A binder for this site must cover exposed hydrophobic side chains on a set of β-strands while accommodating the charged and polar groups around them. The target is a DUF2283 domain-containing protein from unclassified Planctomycetota, and the binder is a nanobody. All structures and outcomes here are computed rather than measured, so real binding may differ.

Target sequence: MDKTLKEIYELVSHFIKLPETKMWIDYDKEADVLYINFKRPQKATDSEMLDNGVLLRYKNDELVGITILEASKR

Starting nanobody: QVQLQESGGGLVQAGGSLRLSCAASGYHDDDWFTGWYRQAPGKEREFVAAIMGSKKVTYADSVKGRFTISRDNAKNTVYLQMNSLKPEDTAVYYCAAPEWDDFRDWYWGQGTQVTVSS

Folding the sequences together gives this model.
Amino acid sequence: MDKTLKEIYELVSHFIKLPETKMWIDYDKEADVLYINFKRPQKATDSEMLDNGVLLRYKNDELVGITILEASKR
Amino acid sequence: QVQLQESGGGLVQAGGSLRLSCAASGYHDDDWFTGWYRQAPGKEREFVAAIMGSKKVTYADSVKGRFTISRDNAKNTVYLQMNSLKPEDTAVYYCAAPEWDDFRDWYWGQGTQVTVSS
Repeated sequence: MDKTLKEIYELVSHFIKLPETKMWIDYDKEADVLYINFKRPQKATDSEMLDNGVLLRYKNDELVGITILEASKR
Repeated sequence: QVQLQESGGGLVQAGGSLRLSCAASGYHDDDWFTGWYRQAPGKEREFVAAIMGSKKVTYADSVKGRFTISRDNAKNTVYLQMNSLKPEDTAVYYCAAPEWDDFRDWYWGQGTQVTVSS
């Protein structure tokens, strides 16, 4: 089995449990940041950074994305 | 367009302290995110600390308890107070901020060298 396919296969059961049916996932290796967007463009009006370096991005109280700092260390 | 300028780097003995500054211009943001990263020769750039707004902070494990990030909104400047410095803290330190809209397109400063001698 291709290594990429194996990695995706292990994620399937977790993805289908999420309430969102569309996601855009992007990884910035230089900043080591993983982006999980539920709306594109995100156009956030508010952000909340949790103590663990996870940011919640909102547009008018709707969660539109999650940004994860230090993604490689999770 | 955001411009970031680091300052405050230098040579310091192990156990010493330095304070880095990151001055931002051309852009505005009361709750803006600013991060510090560092890169040692032969290593990948690594996260050090970040601040959003005036008090929401996070640190890499390797610097917790030794480094403190803070912001002075009146001066549009973010500081990194580095205490108990170790030779392994030797690196070029960069401040960086992403664009607000998608939190993706990053603006990076030119870097300031920190060298910690034994």

Numbering is sequential along each chain, not by an antibody scheme. Every swap is made in the binder, on the best design so far.

The first trial models W100->D in CDR3, which appears to impair binding. The tryptophan lies against target A44, T45 and D46 and hydrogen-bonds to the A44 backbone, while its own backbone bonds to target R57. The variant cannot be placed reliably, but a small acid is plausibly a poor substitute for a broad ring.

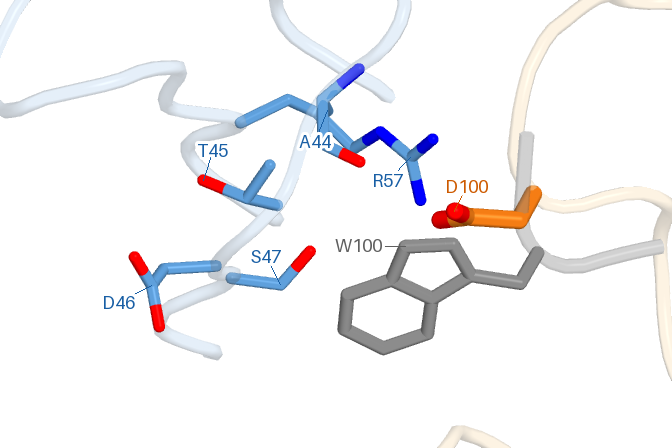
W100->D, with the old side chain in gray, the new one in orange and target A44, T45, D46, S47 and R57 in blue. These views use one predicted model apiece and draw its polar contacts as dashes; the discussion ignores those that don't recur across predictions.

With K56->P in CDR2, predicted binding goes down sharply. The lysine rests on target M49, whereas the variant has no dependable pose. Proline lacks an amide hydrogen and restricts the backbone, so it may distort CDR2.

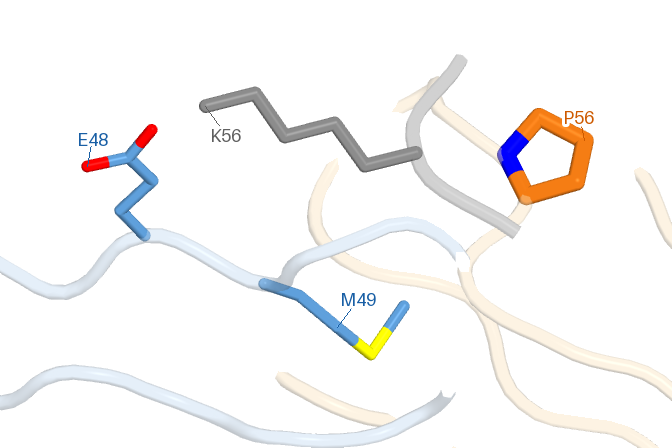
K56->P, with the variant laid onto the earlier pose beside target E48 and M49.

The H28->T variant roughly keeps its predicted affinity. Neither side chain at this CDR1 position makes lasting contact with the target, and the swap is not adopted.

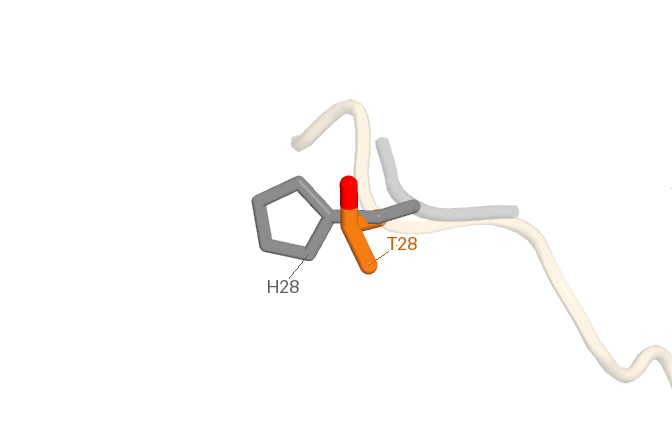
H28->T, with no target residue near enough to draw.

The next trial models W106->M in CDR3, which appears to enhance binding and is carried forward. The tryptophan sits on target A31 and V33 and hydrogen-bonds to Y35; methionine only grazes these and D28. Binder F103 gains backbone hydrogen bonds to target N37 and Q42, although some packing elsewhere is lost. A slimmer, flexible side chain may let the loop settle better.

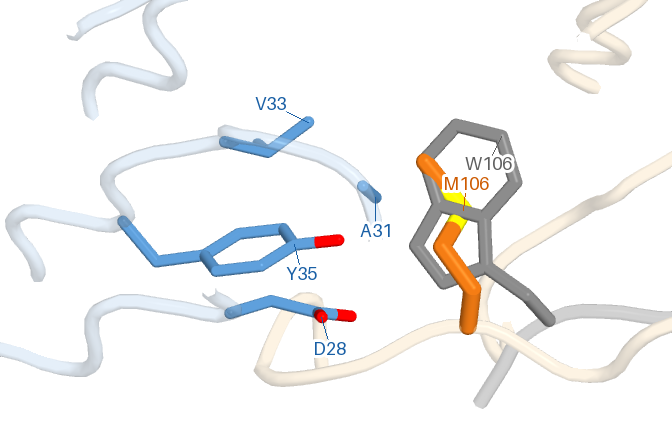
W106->M beside target D28, A31, V33 and Y35.

With W32->Y in CDR1, predicted binding stays about level. Neither ring engages the target steadily, and the best design so far retains tryptophan.

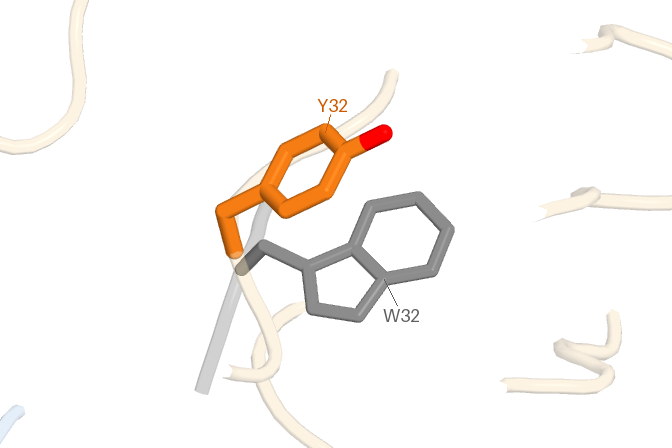
W32->Y, with no target residue in drawing range.

The W100->D variant, now built alongside M106, again loses predicted affinity. The backbone hydrogen bond from this position to target R57 disappears, as do those from binder F103 to target N37 and Q42. Binder D105 also approaches the like-charged target D28, suggesting an unfavorable shift of the loop.

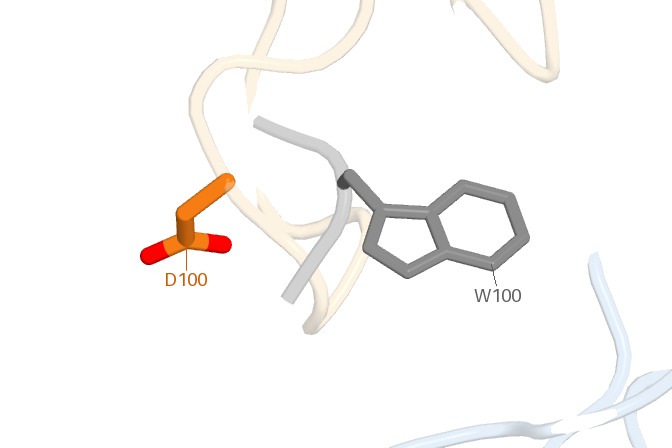
W100->D, with the old binder laid onto the new pose and no target residue near enough to draw.

Modeling D101->G in CDR3 indicates severely impaired binding. The aspartate's backbone pairs with that of target Q42 and K43, and the variant yields no trustworthy pose. Glycine could form the same bonds, so its flexibility may be the problem.

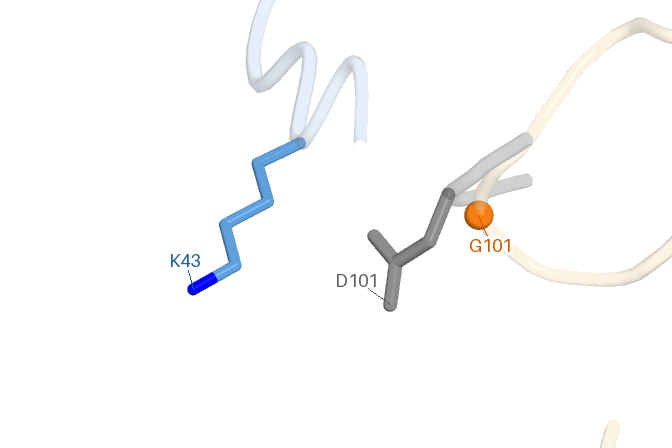
D101->G beside target K43.

With F33->G in CDR1, computed binding falls steeply. The phenyl ring covers target L55 and L69, and without it the binder's placement is uncertain. Removing the side chain probably leaves this hydrophobic patch bare.

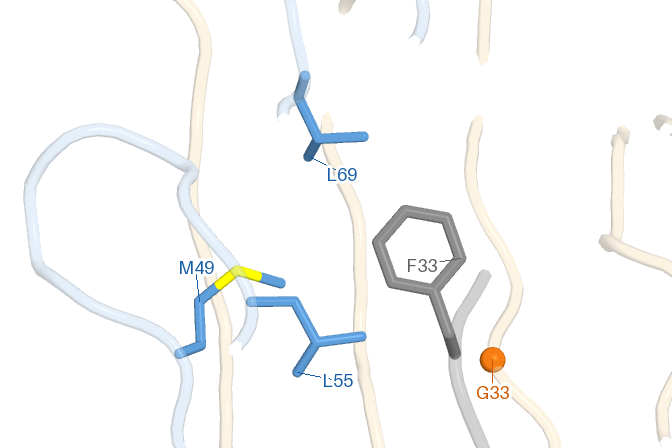
F33->G beside target M49, L55 and L69.

The F33->I variant also loses predicted affinity, though less. Isoleucine still reaches target L55 but misses L69, and a new salt bridge from binder K56 to target D51 does not compensate. Together, the two swaps suggest that this patch needs both hydrophobicity and reach.

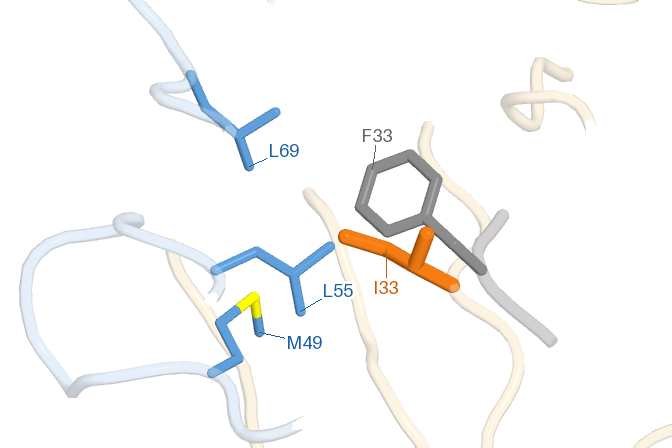
F33->I beside target M49, L55 and L69.

The next trial models R104->Q in CDR3, which appears to weaken binding greatly. Arginine lies against target R40 despite their like charges, while glutamine merely brushes target D26, Y35, N37 and R40. Backbone bonds from binder D101 and F103 to target K43 and N37, respectively, are lost. Arginine's length, or its charge near target D26, may outweigh the repulsion.

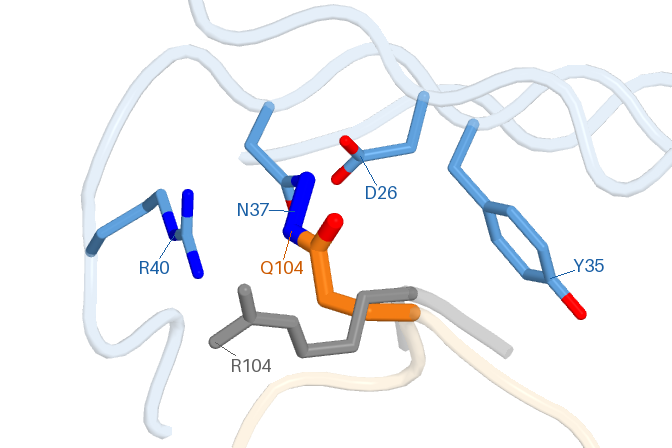
R104->Q among target D26, Y35, N37 and R40.

With F103->L in CDR3, predicted binding drops sharply. Phenylalanine nestles against target Y35, R57 and T67, with backbone bonds to target N37 and Q42. Leucine only skims Y35, and binder W100 and D101 lose backbone bonds too. A flat ring suits tyrosine and arginine neighbors and probably anchors the loop.

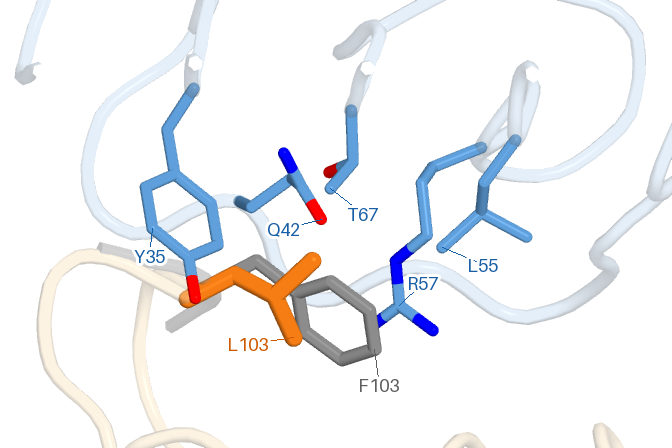
F103->L among target Y35, Q42, L55, R57 and T67.

The D105->K variant gains predicted affinity and becomes the best design so far. Both residues at this CDR3 position make only glancing contact with target D28 and Y35, but a positive charge likely suits the acidic D28 better, even without a salt bridge. Amid some losses elsewhere, binder F103 gains packing on target L55, binder M106 settles on target A31, and binder D31 hydrogen-bonds to target S47.

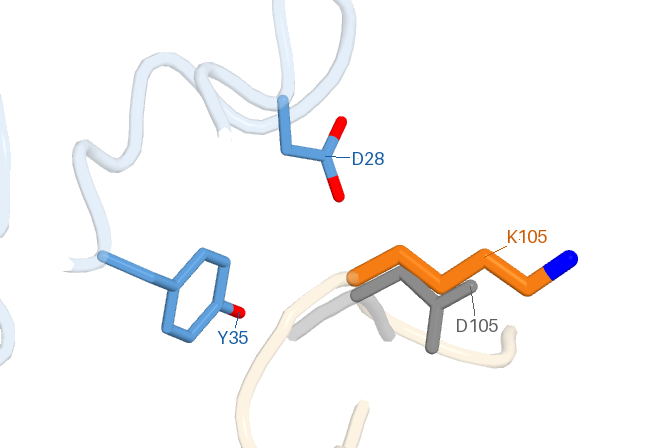
D105->K beside target D28 and Y35.

Modeled again on this new background, W32->Y appears to enhance binding and is kept. Neither ring holds a steady target contact, so any effect is presumably indirect: binder D102 gains a salt bridge to target R40, and binder F103 gains a backbone bond to target Q42 while leaving L55. A swap that is neutral in one design can thus matter in another.

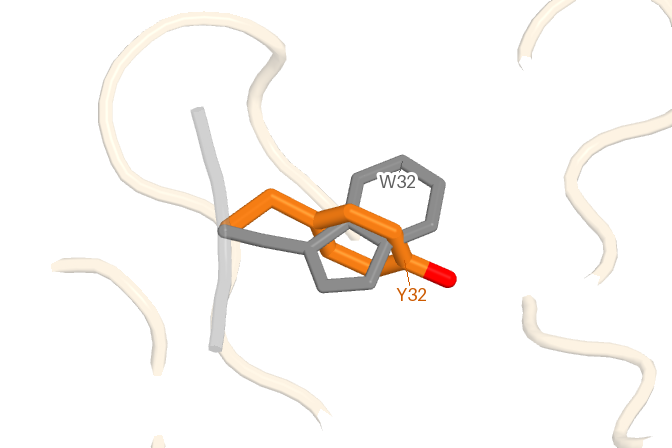
W32->Y, with no target residue close enough to show.

With D31->Q in CDR1, expected binding goes down substantially. Aspartate lightly touches target S47, and glutamine finds no lasting partner. Binder K56 loses its salt bridge to target D46 and contacts with S47, so the aspartate's charge may help organize the nearby loops.

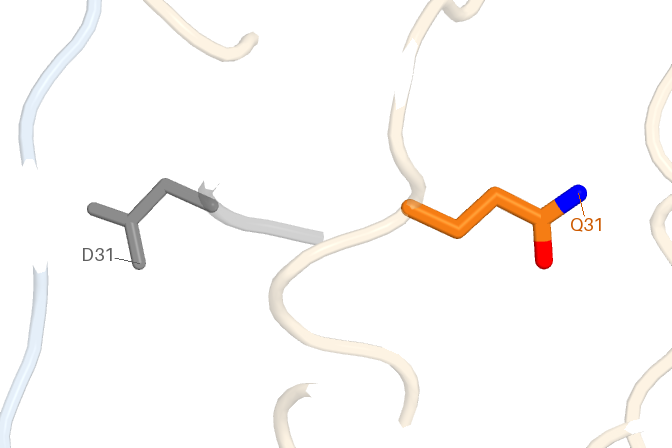
D31->Q, with the old binder laid onto the new pose and no target residue in drawing range.

The D102->W variant suffers a large loss of predicted affinity. This CDR3 aspartate forms a salt bridge with target R40 and a hydrogen bond with Q42. Tryptophan lies on target R40 and P41 and makes a backbone bond to N37, but it cannot pair charges. That probably contributes, as may the separation of binder K56 from target D46.

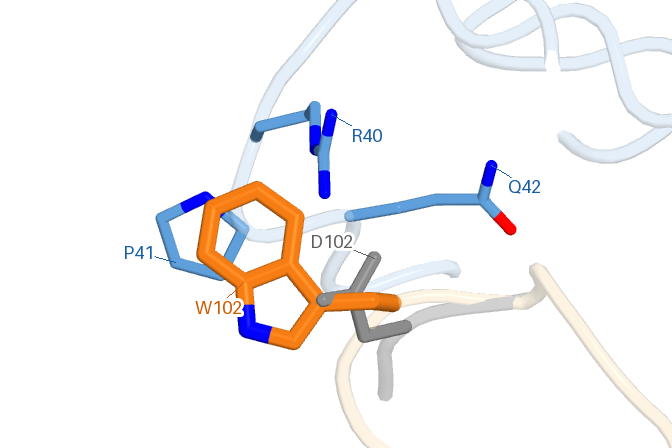
D102->W beside target R40, P41 and Q42.

Modeling M52->D in CDR2 points to impaired binding. Methionine contacts target S47 and L55, whereas aspartate lies against target M49 and bonds to its backbone. Binder K56 trades its bonds with target D46 and S47 for contacts with M49 and D51. The new polar contacts seem not to repay the lost hydrophobic cover.

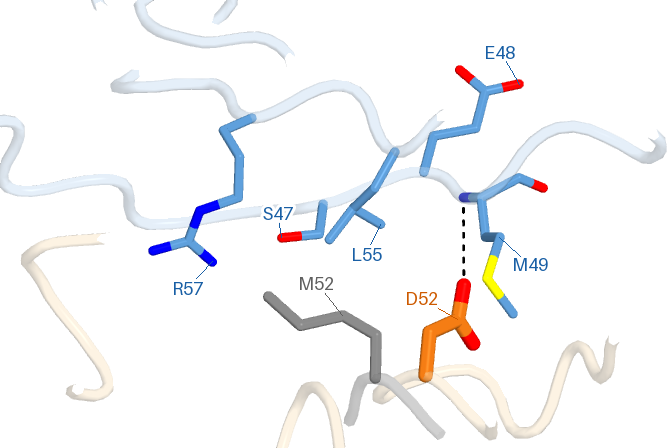
M52->D among target S47, E48, M49, L55 and R57.

With D31->N, predicted binding falls steeply. In place of a slight touch on target S47, asparagine bonds to the target T45 backbone and rests on D46, so the contacts do not explain the result. Both amides tried here remove a negative charge, which may be what matters.

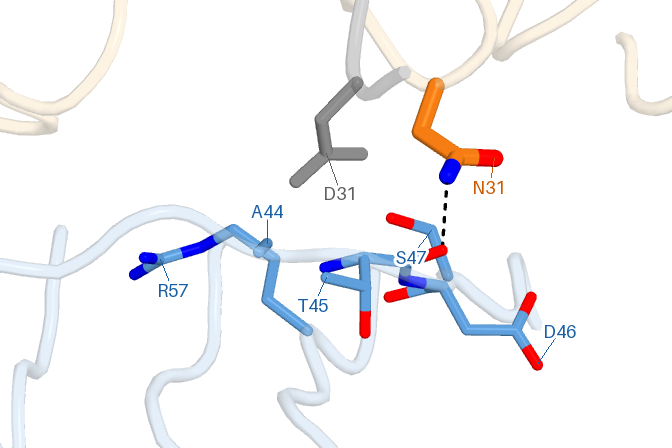
D31->N near target A44, T45, D46, S47 and R57.

The D101->I variant loses much of its predicted affinity. Aspartate leans on target P41 and pairs backbones with Q42, while isoleucine scarcely reaches either; binder K56 also loses contacts with target D46 and S47. Since flexible glycine and β-branched isoleucine both fare badly, aspartate may favor the loop shape needed for this pairing.

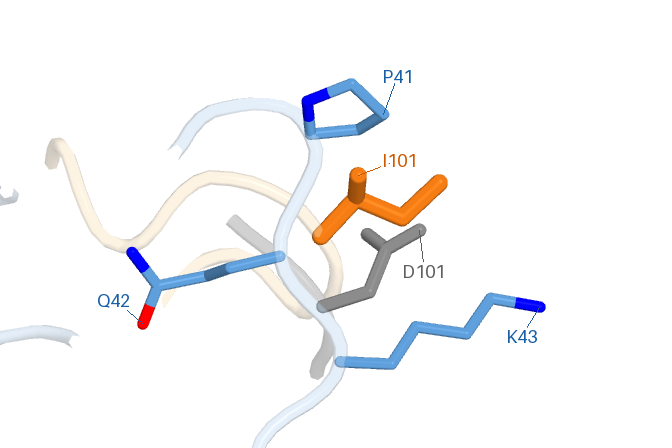
D101->I beside target P41, Q42 and K43.

The best design overall carries W32->Y, D105->K and W106->M. It is predicted to bind far better than the starting nanobody, with a confidently modeled interface.

Final sequence: QVQLQESGGGLVQAGGSLRLSCAASGYHDDDYFTGWYRQAPGKEREFVAAIMGSKKVTYADSVKGRFTISRDNAKNTVYLQMNSLKPEDTAVYYCAAPEWDDFRKMYWGQGTQVTVSS

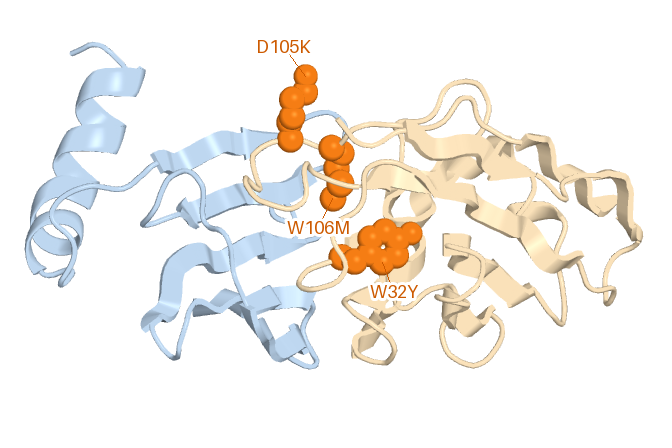
The whole final complex, with the target in pale blue, the binder in pale orange and the changed side chains as orange spheres.

The predictions favor a binder whose CDR3 offers backbone hydrogen bonds to target N37, Q42 and R57. In that loop they prefer tryptophan at 100, aspartate at 101, an acid at 102 facing target R40, an aromatic ring at 103 against target Y35 and R57, and arginine at 104 near target D26. Beside target D28 and A31, they favor a positive charge at binder 105 and flexible methionine over tryptophan at 106.

Outside CDR3, sizable hydrophobic side chains at binder 33 and 52 cover target L69 and L55, and binder K56 pairs with target D46. Binder D31 and, in this background, Y32 are preferred despite little direct contact. The framework adds contacts that no swap tests, including binder R45 with target E30, binder Y37 and W108 with target A31, and binder F47 with target L69. The predictions disfavor shrinking binder F33, W100 or F103, replacing the charged residues at 31, 101, 102 or 104, and placing an acid at 52 or proline at 56.